Substitutions in a minibinder against a Sulfolobus acidocaldarius plasmid protein

The target is a conserved conjugative plasmid protein from Sulfolobus acidocaldarius, or possibly one domain of it.

Target sequence: MGMEREFRYNELVFLNQLQTRYQLFTSRVMQGLYAVNQEGIFLAKRGKTAKQRFLGKGGDIVVAEKVADWGEVKSVIVMNVRQENVANRPSLTLNILSPVYKEIGDWRVILKDGREIVIPNVDDPYNKLNYVKTRFNLMF

Starting binder sequence: GIIYGPDSDTLDSLPGQRMQIDITEADGEHFLIVTTEENTYVFRISEDAAERLRFDLDLFLQDYDPDDPEEQQDLVDILKDAVNN

The two are predicted to dock like this:
Amino acid sequence: MGMEREFRYNELVFLNQLQTRYQLFTSRVMQGLYAVNQEGIFLAKRGKTAKQRFLGKGGDIVVAEKVADWGEVKSVIVMNVRQENVANRPSLTLNILSPVYKEIGDWRVILKDGREIVIPNVDDPYNKLNYVKTRFNLMF
Amino acid sequence: GIIYGPDSDTLDSLPGQRMQIDITEADGEHFLIVTTEENTYVFRISEDAAERLRFDLDLFLQDYDPDDPEEQQDLVDILKDAVNN
């Protein structure tokens, strides 16, 4: 567990997205936003919001807390893999919306000390895991 | 109904409504789609605006209080900025 730190958003690889999974104006989002870099796994706590960025206050900054170092990770298991409707694509010719489906799954992160972290709703979870392992030269 | 290319001021009517926001791509073009109980509004946006909006929404919505009128207006402002810039 680490203290809160600031990152530029492009210093992190985000694992899951929130905006396509809830109704706005009447609902709260209950899913944590997870990201990774060369050091490990982070939980995003807040951002300099688009309001702050719109007002010229550095809207591409993420405040996140480390939840694990990569050195603590024994394995990552992809589970609960399914196809989900993550967006709607317009067809201007047919005047309709067509659903976009993506492969979604969870990462079960098993730490060397036996603790587990479940990261829900990872986009393209097998390919993203391979990407993360390659990008950060991970050996598990 | 599906309404293509409405004025961004249309978004000012959203507070208090159930809605879903989609950011999608079709044929190399990017879209903000706002679906309410009555209508679906489709706005063409730039690739840069789409990328910014995806990032901003994910982070804004973690702390979003749907019962706070100022935050509801902030969400409208975020969407309008994406449509207009």

All structures here are computed models of the binder with its target, and all binding outcomes are predictions rather than measurements.

The first candidate combines E25H and D58N. In the parent, here the starting design, the backbone of E25 in strand 2 hydrogen-bonds to target R89, while D58 in helix 2 lies against target Q17 and hydrogen-bonds to the backbone of target L18 and Q19. With this pair, the binder is predicted to bind less avidly. No reliable pose emerges. Asparagine may accept backbone hydrogen bonds less well than aspartate, but E25H could also be responsible.

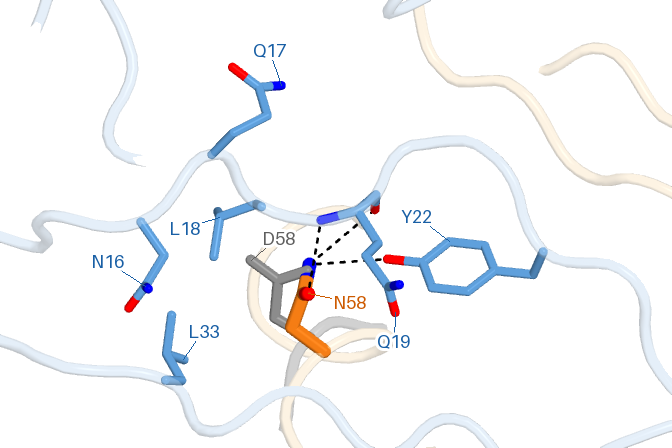
D58N near target Q17, L18 and Q19, with the old side chain in gray, the new one in orange and target residues in blue. These views use one predicted model apiece and draw its polar contacts as dashes; the text follows the consensus of the predictions, so the two can differ.

R44H alters a strand 4 residue that makes no persistent contact with the target. The binder with R44H is predicted to match the parent, which is retained. Histidine makes no lasting contact either, so the position probably contributes little to the interface.

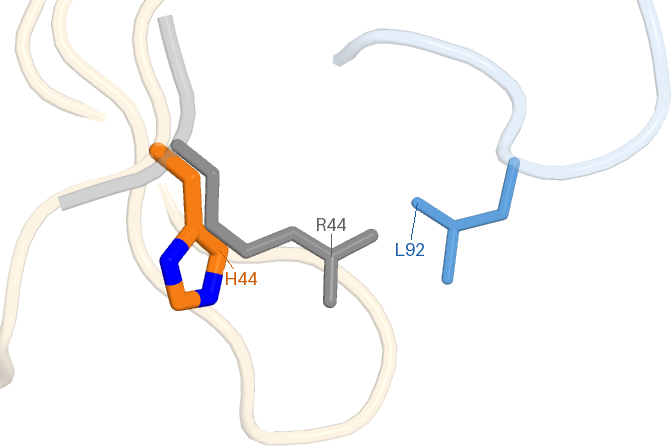
R44H, shown with target L92.

V76A shortens a helix 3 residue that only grazes target F25. The binder bearing V76A underperforms the parent in the prediction and cannot be placed on the target with confidence. So marginal a contact hardly explains this; the valine may instead help hold the binder's own fold together.

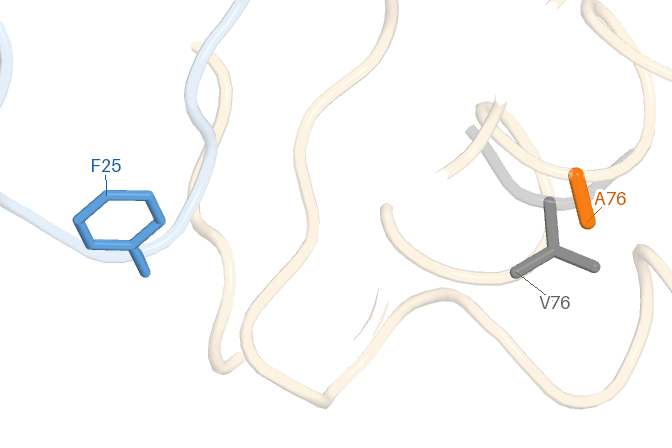
V76A and target F25.

The next candidate pairs I21Y with D74W. I21, in strand 2, rests on target L24, and D74, in helix 3, forms a salt bridge with target K51. I21Y with D74W: no predicted change in binding, and neither is kept. The tyrosine still meets target L24, and the tryptophan lies against target K51 without the charge pairing. The salt bridge seems dispensable, unless the substitutions offset each other.

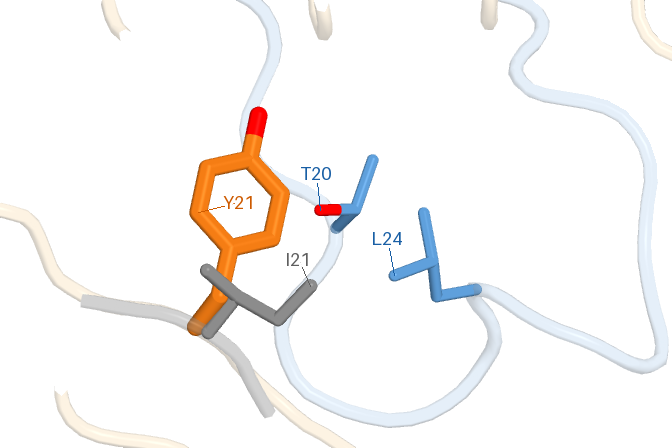
I21Y beside target T20 and L24.

Q20K places a positive charge in strand 2, where the glutamine lightly contacts target T20, Y22 and N88. With Q20K, the modelled binder may well bind just as before, and the parent stands. The lysine reaches target F25, and the backbone pairing of binder M19 moves from target L24 to F25. The exchange appears to be an even one.

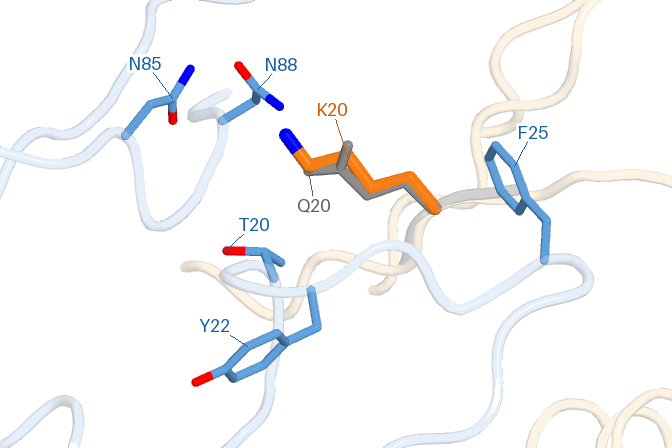
Q20K among target T20, Y22, F25 and N88.

M19F replaces a strand 2 methionine that pairs backbone to backbone with target L24 and nestles against target L24 and F25. The binder with M19F is expected to match the parent and is not carried forward. The phenylalanine only skims those residues, and the backbone bond is lost. Small gains elsewhere, such as binder Q20 meeting target R21, may compensate.

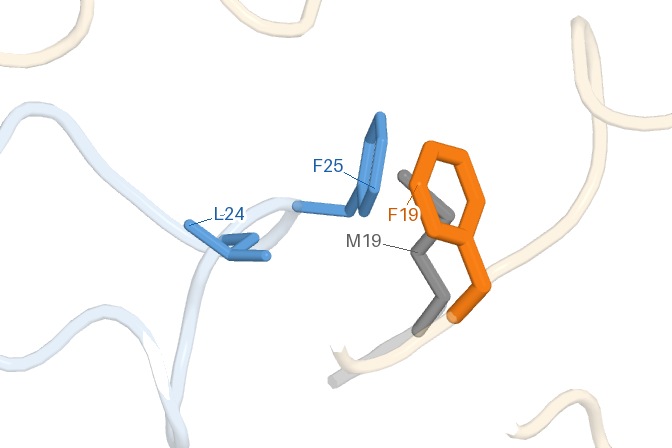
M19F next to target L24 and F25.

Q62I exchanges a polar side chain in helix 2, lying against target L18 and L33, for a branched hydrophobic one. The binder bearing Q62I is predicted to outperform the parent, and it becomes the new parent. The isoleucine keeps target L33 and adds the target strand at A44, K45 and R46. This partly nonpolar surface probably suits a hydrocarbon better than an amide, which is costly to bury without hydrogen-bond partners.

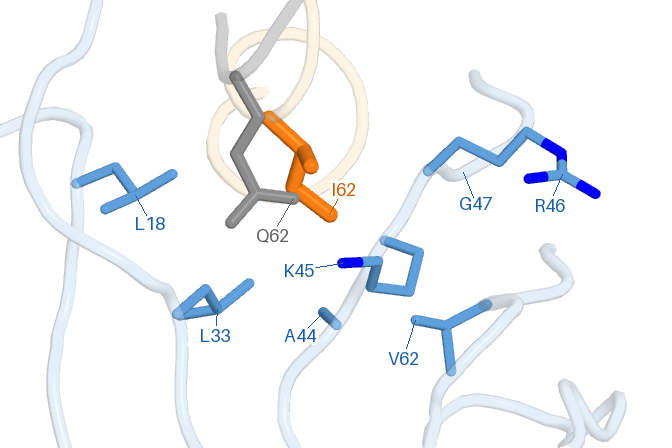
Q62I with target L18, L33, A44, K45 and R46.

I78W enlarges a helix 3 residue that has no consistent target contact in this parent. I78W: a worse binder by prediction, and it is set aside. The tryptophan merely brushes target K51, R53 and F54, while binder L61 loses target V29. The bulky ring may disturb the seating of the helices without gaining a useful surface.

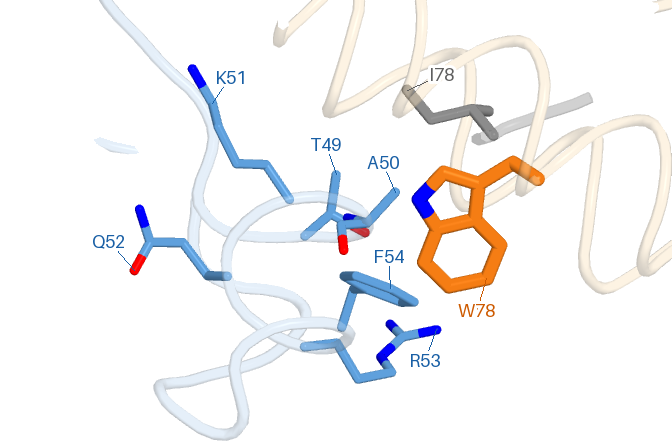
I78W near target K51, R53 and F54.

I33H puts a polar ring in strand 3, where the isoleucine sits against target P90 and L97. With I33H, the binder is expected to bind far less avidly. The histidine keeps target P90 and hydrogen-bonds to the backbone of target N88, but both it and binder T40 are out of contact with target L97. A new hydrogen bond seems poor compensation for nonpolar packing here, and the parent is unchanged.

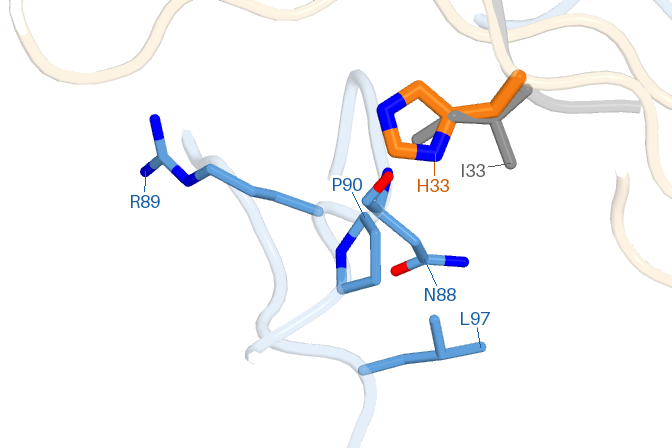
I33H with target N88, P90 and L97.

L57I and D65I are introduced together. L57, in helix 2, contacts target Q19, and D65, in the following loop, forms a salt bridge with target R28. The binder with both is predicted to fall far below the parent, and its pose is uncertain. A β-branched residue may strain the helix, and isoleucine cannot pair with arginine, but the two effects cannot be separated.

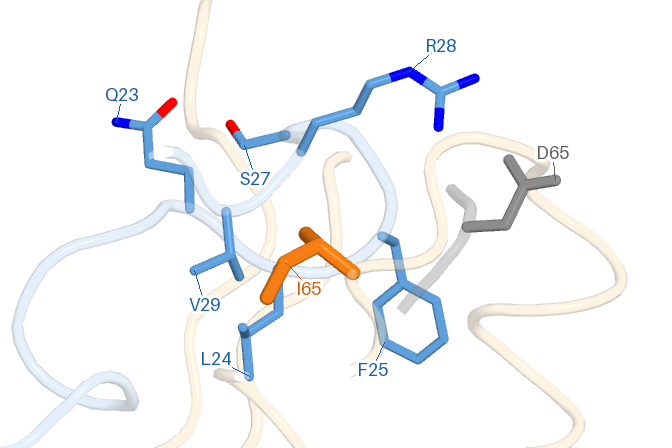
D65I laid onto the parent's pose, near target F25, S27 and R28.

I62P changes the helix 2 isoleucine that covers target L33, A44, K45 and R46. The binder bearing I62P performs far worse than the parent in the prediction. The proline leaves that patch and only grazes target R28, V29 and M30, while binder L14 and M19 lose target F25. Proline lacks a backbone NH and has little reach, so it likely distorts the end of the helix as well as vacating the site.

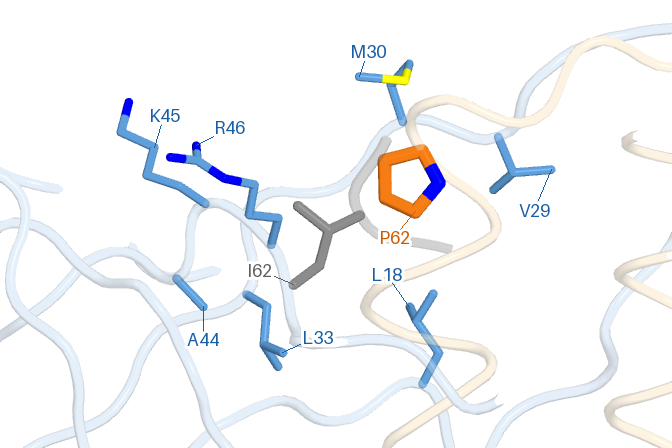
I62P with target V29, M30, L33, A44, K45 and R46.

Another candidate joins L57Y to L75V. L57 contacts target Q19, and L75, in helix 3, rests on target L24 and F25. L57Y with L75V: a far worse binder is predicted. The tyrosine shifts to target L24, the valine has no stable target contact, and binder D58 loses its bond to the backbone of target L18. Lost hydrophobic cover and a displaced helix 2 are both plausible causes, and neither substitution is kept.

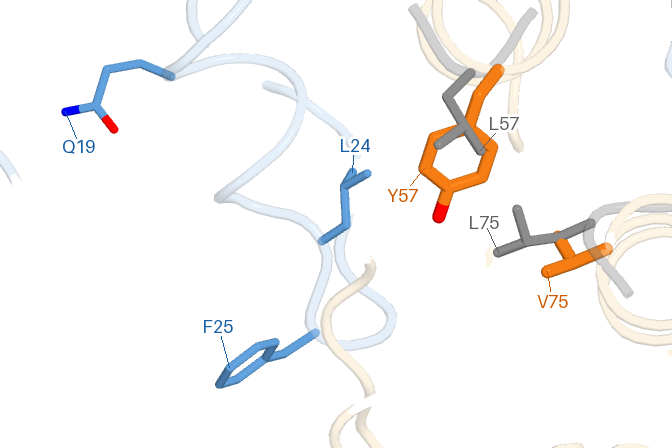
L75V and L57Y with target Q19, L24 and F25.

P66S replaces a loop proline that lies along target T26, S27 and R28. With P66S, the modelled binder may well bind less avidly. The serine makes only glancing contact with target F25 and T26; binder Y64 loses target F25, and binder D65 loses its salt bridge to target R28. The rigid proline probably holds this loop in shape for its neighbours, and it stays.

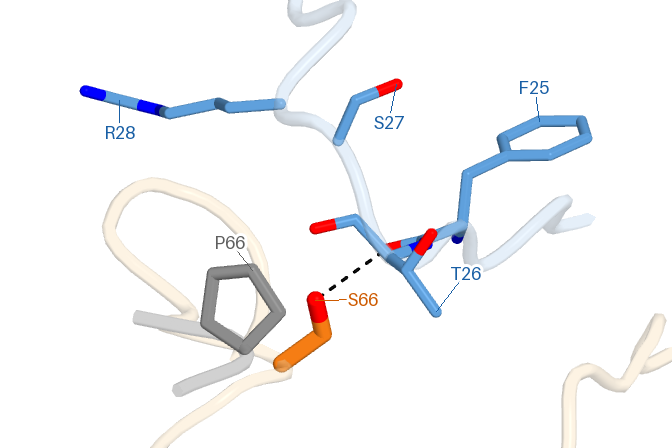
P66S beside target F25, T26, S27 and R28.

E71W alters a helix 3 glutamate that only just reaches target R53. The binder with E71W is predicted to underperform the parent. The tryptophan finds no lasting partner, and contacts shift elsewhere, with binder L14 and M19 leaving target F25 and binder I33 leaving target L97. The local contacts do not explain these changes.

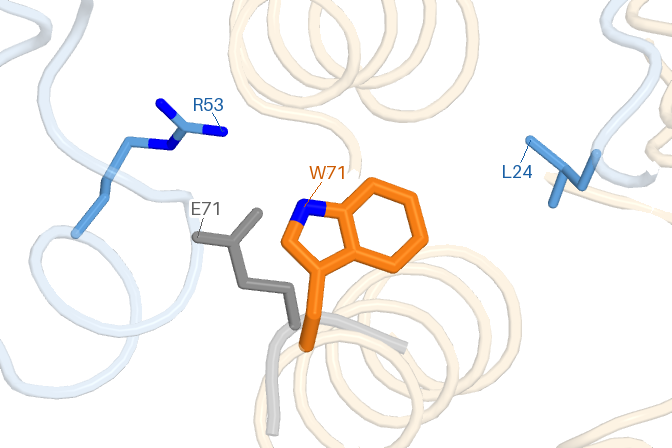
E71W with target L24 and R53.

Y4K is combined with I62F. Y4, in strand 1, leans on target L92 and hydrogen-bonds to target N95, while I62 covers target L33, A44, K45 and R46. The binder bearing this pair is expected to bind far more weakly than the parent. The lysine is only loosely near target S91, L94 and N95, whereas the phenylalanine retains most of the isoleucine's partners. This points tentatively to the loss of the ring at position 4, although the bulk of F62 may contribute.

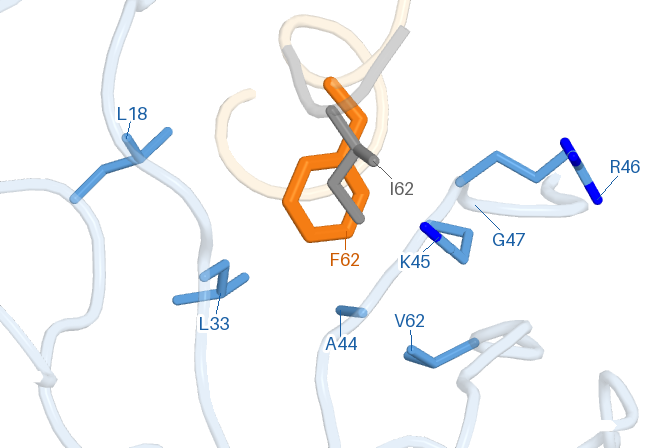
I62F with target L33, A44, K45 and R46.

Q20I and Q72L each replace a glutamine with a hydrophobic residue. Q20 is in slight contact with target N88, and Q72, in helix 3, lies against target F25. Q20I with Q72L: a worse binder in the prediction, and the parent is retained. The isoleucine meets target R21, but the leucine makes no steady contact, binder L14 loses target F25, and binder D22 loses its hydrogen bond to target N88. Loosening around target F25 may be the cause, though neither substitution is isolated.

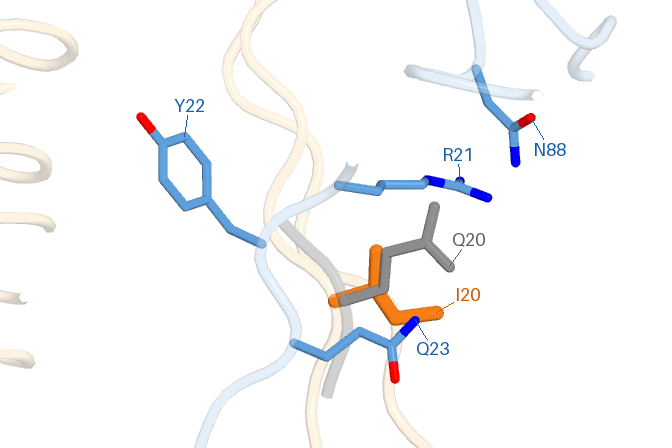
Q20I near target R21, Y22, Q23 and N88.

F55M exchanges a helix 2 ring, which abuts target Y9, for a flexible side chain. With F55M, the binder is predicted to bind more avidly, and this candidate becomes the parent. The methionine contacts target Y9 and D60. In addition, binder D58 now hydrogen-bonds to target Y9 and binder L59 rests against it, although D58 leaves target Q17. The slimmer side chain probably lets the helix settle closer around the target tyrosine.

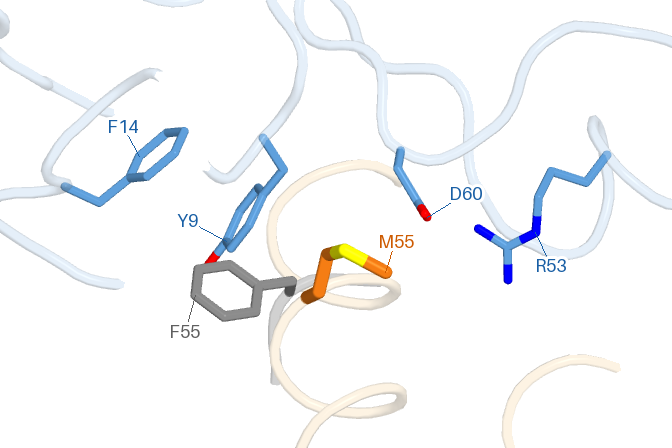
F55M with target Y9, F14, R53 and D60.

L59F is paired with I62P, both in helix 2. L59 fits among target Y9, G47, D60 and V62, and I62 covers target L33, A44, K45 and R46. The binder with these substitutions is predicted to underperform the parent by a wide margin, and no dependable pose is found. I62P alone gave a similarly large predicted loss, so little can be concluded about phenylalanine at position 59.

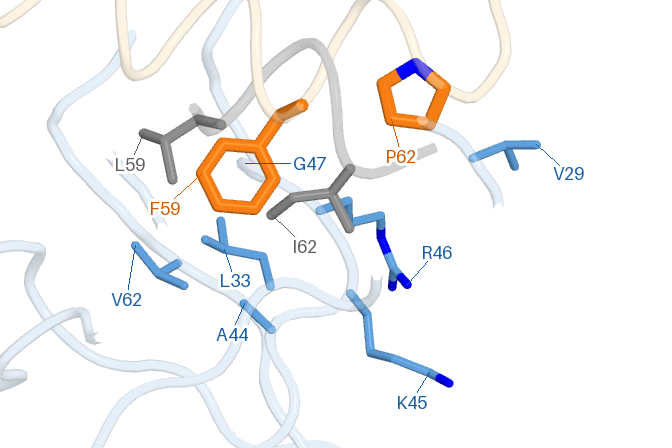
L59F and I62P with target L33, A44, K45, R46, G47 and V62.

Y4F is combined with R18I. Y4 contacts target L92 and hydrogen-bonds to target N95, and the loop residue R18 only skims target L24 and T26. The binder bearing both far outperforms the parent in the prediction, and both are carried forward. The phenylalanine gives up the hydrogen bond but lies against target L92, N95 and I96, and the isoleucine settles on target L24. Binder I21 also gains backbone pairing with target Y22. Better nonpolar matching at either site may help strand 2 align with the target, but the credit cannot be divided.

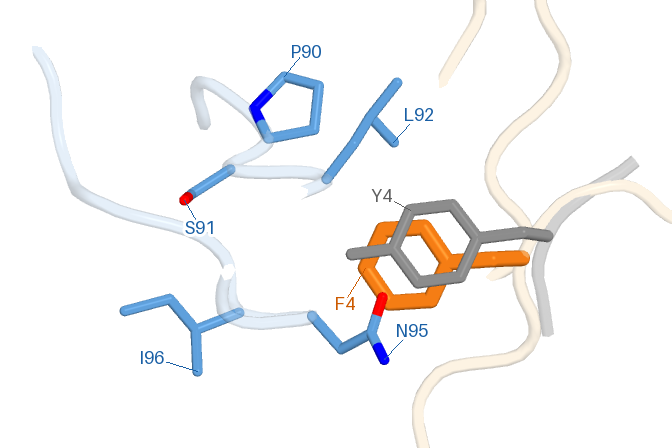
Y4F with target P90, L92, N95 and I96.

The best design overall carries Y4F, R18I, F55M and Q62I. It is predicted to bind far better than the starting design, and its interface is modelled with confidence.

Final binder sequence: GIIFGPDSDTLDSLPGQIMQIDITEADGEHFLIVTTEENTYVFRISEDAAERLRMDLDLFLIDYDPDDPEEQQDLVDILKDAVNN

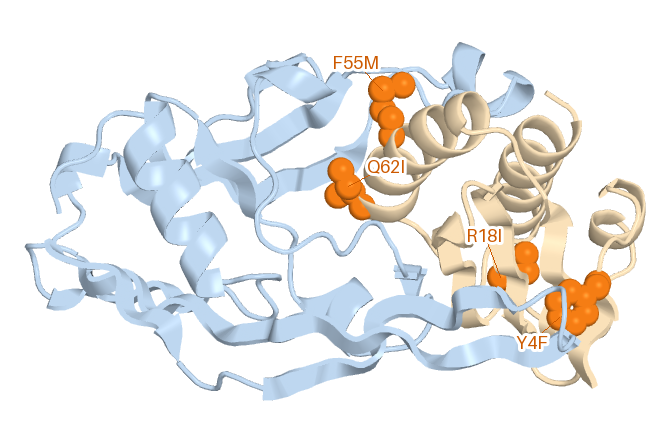
The whole final complex, with the target in pale blue, the binder in pale orange and the side chains that differ from the start as orange spheres.

For this target, the predictions favor a binder that pairs a strand with the target backbone and flanks it with nonpolar side chains. In the best design, binder M19, I21 and I23 form backbone hydrogen bonds with target L24, Y22 and T20, and binder D22 forms a salt bridge with target R21. Along helix 2, the predictions favor a flexible methionine at position 55 beside target Y9 and an isoleucine at 62 against target L33 and A44 to R46, each supported by a single substitution. Between them, binder D58 hydrogen-bonds to target Y9, Q19 and Y22 and binder L59 fits among target Y9, G47 and V62, though neither was varied alone.

On the binder's sheet, the favored residues are hydrophobic: isoleucine at 33, and phenylalanine at 4 against target L92 and I96, the latter supported only jointly with isoleucine at loop position 18 against target L24. Proline at 66 and valine at 76 are worth keeping, possibly for the shape they give the binder. Positions 19, 20 and 44 each tolerate the substitution tried there alone, as do 21 and 74 together. The predictions argue against proline at 62, histidine at 33, tryptophan at 71 or 78 and, less certainly because they came in pairs, lysine at 4 and replacing the leucines at 57 and 75.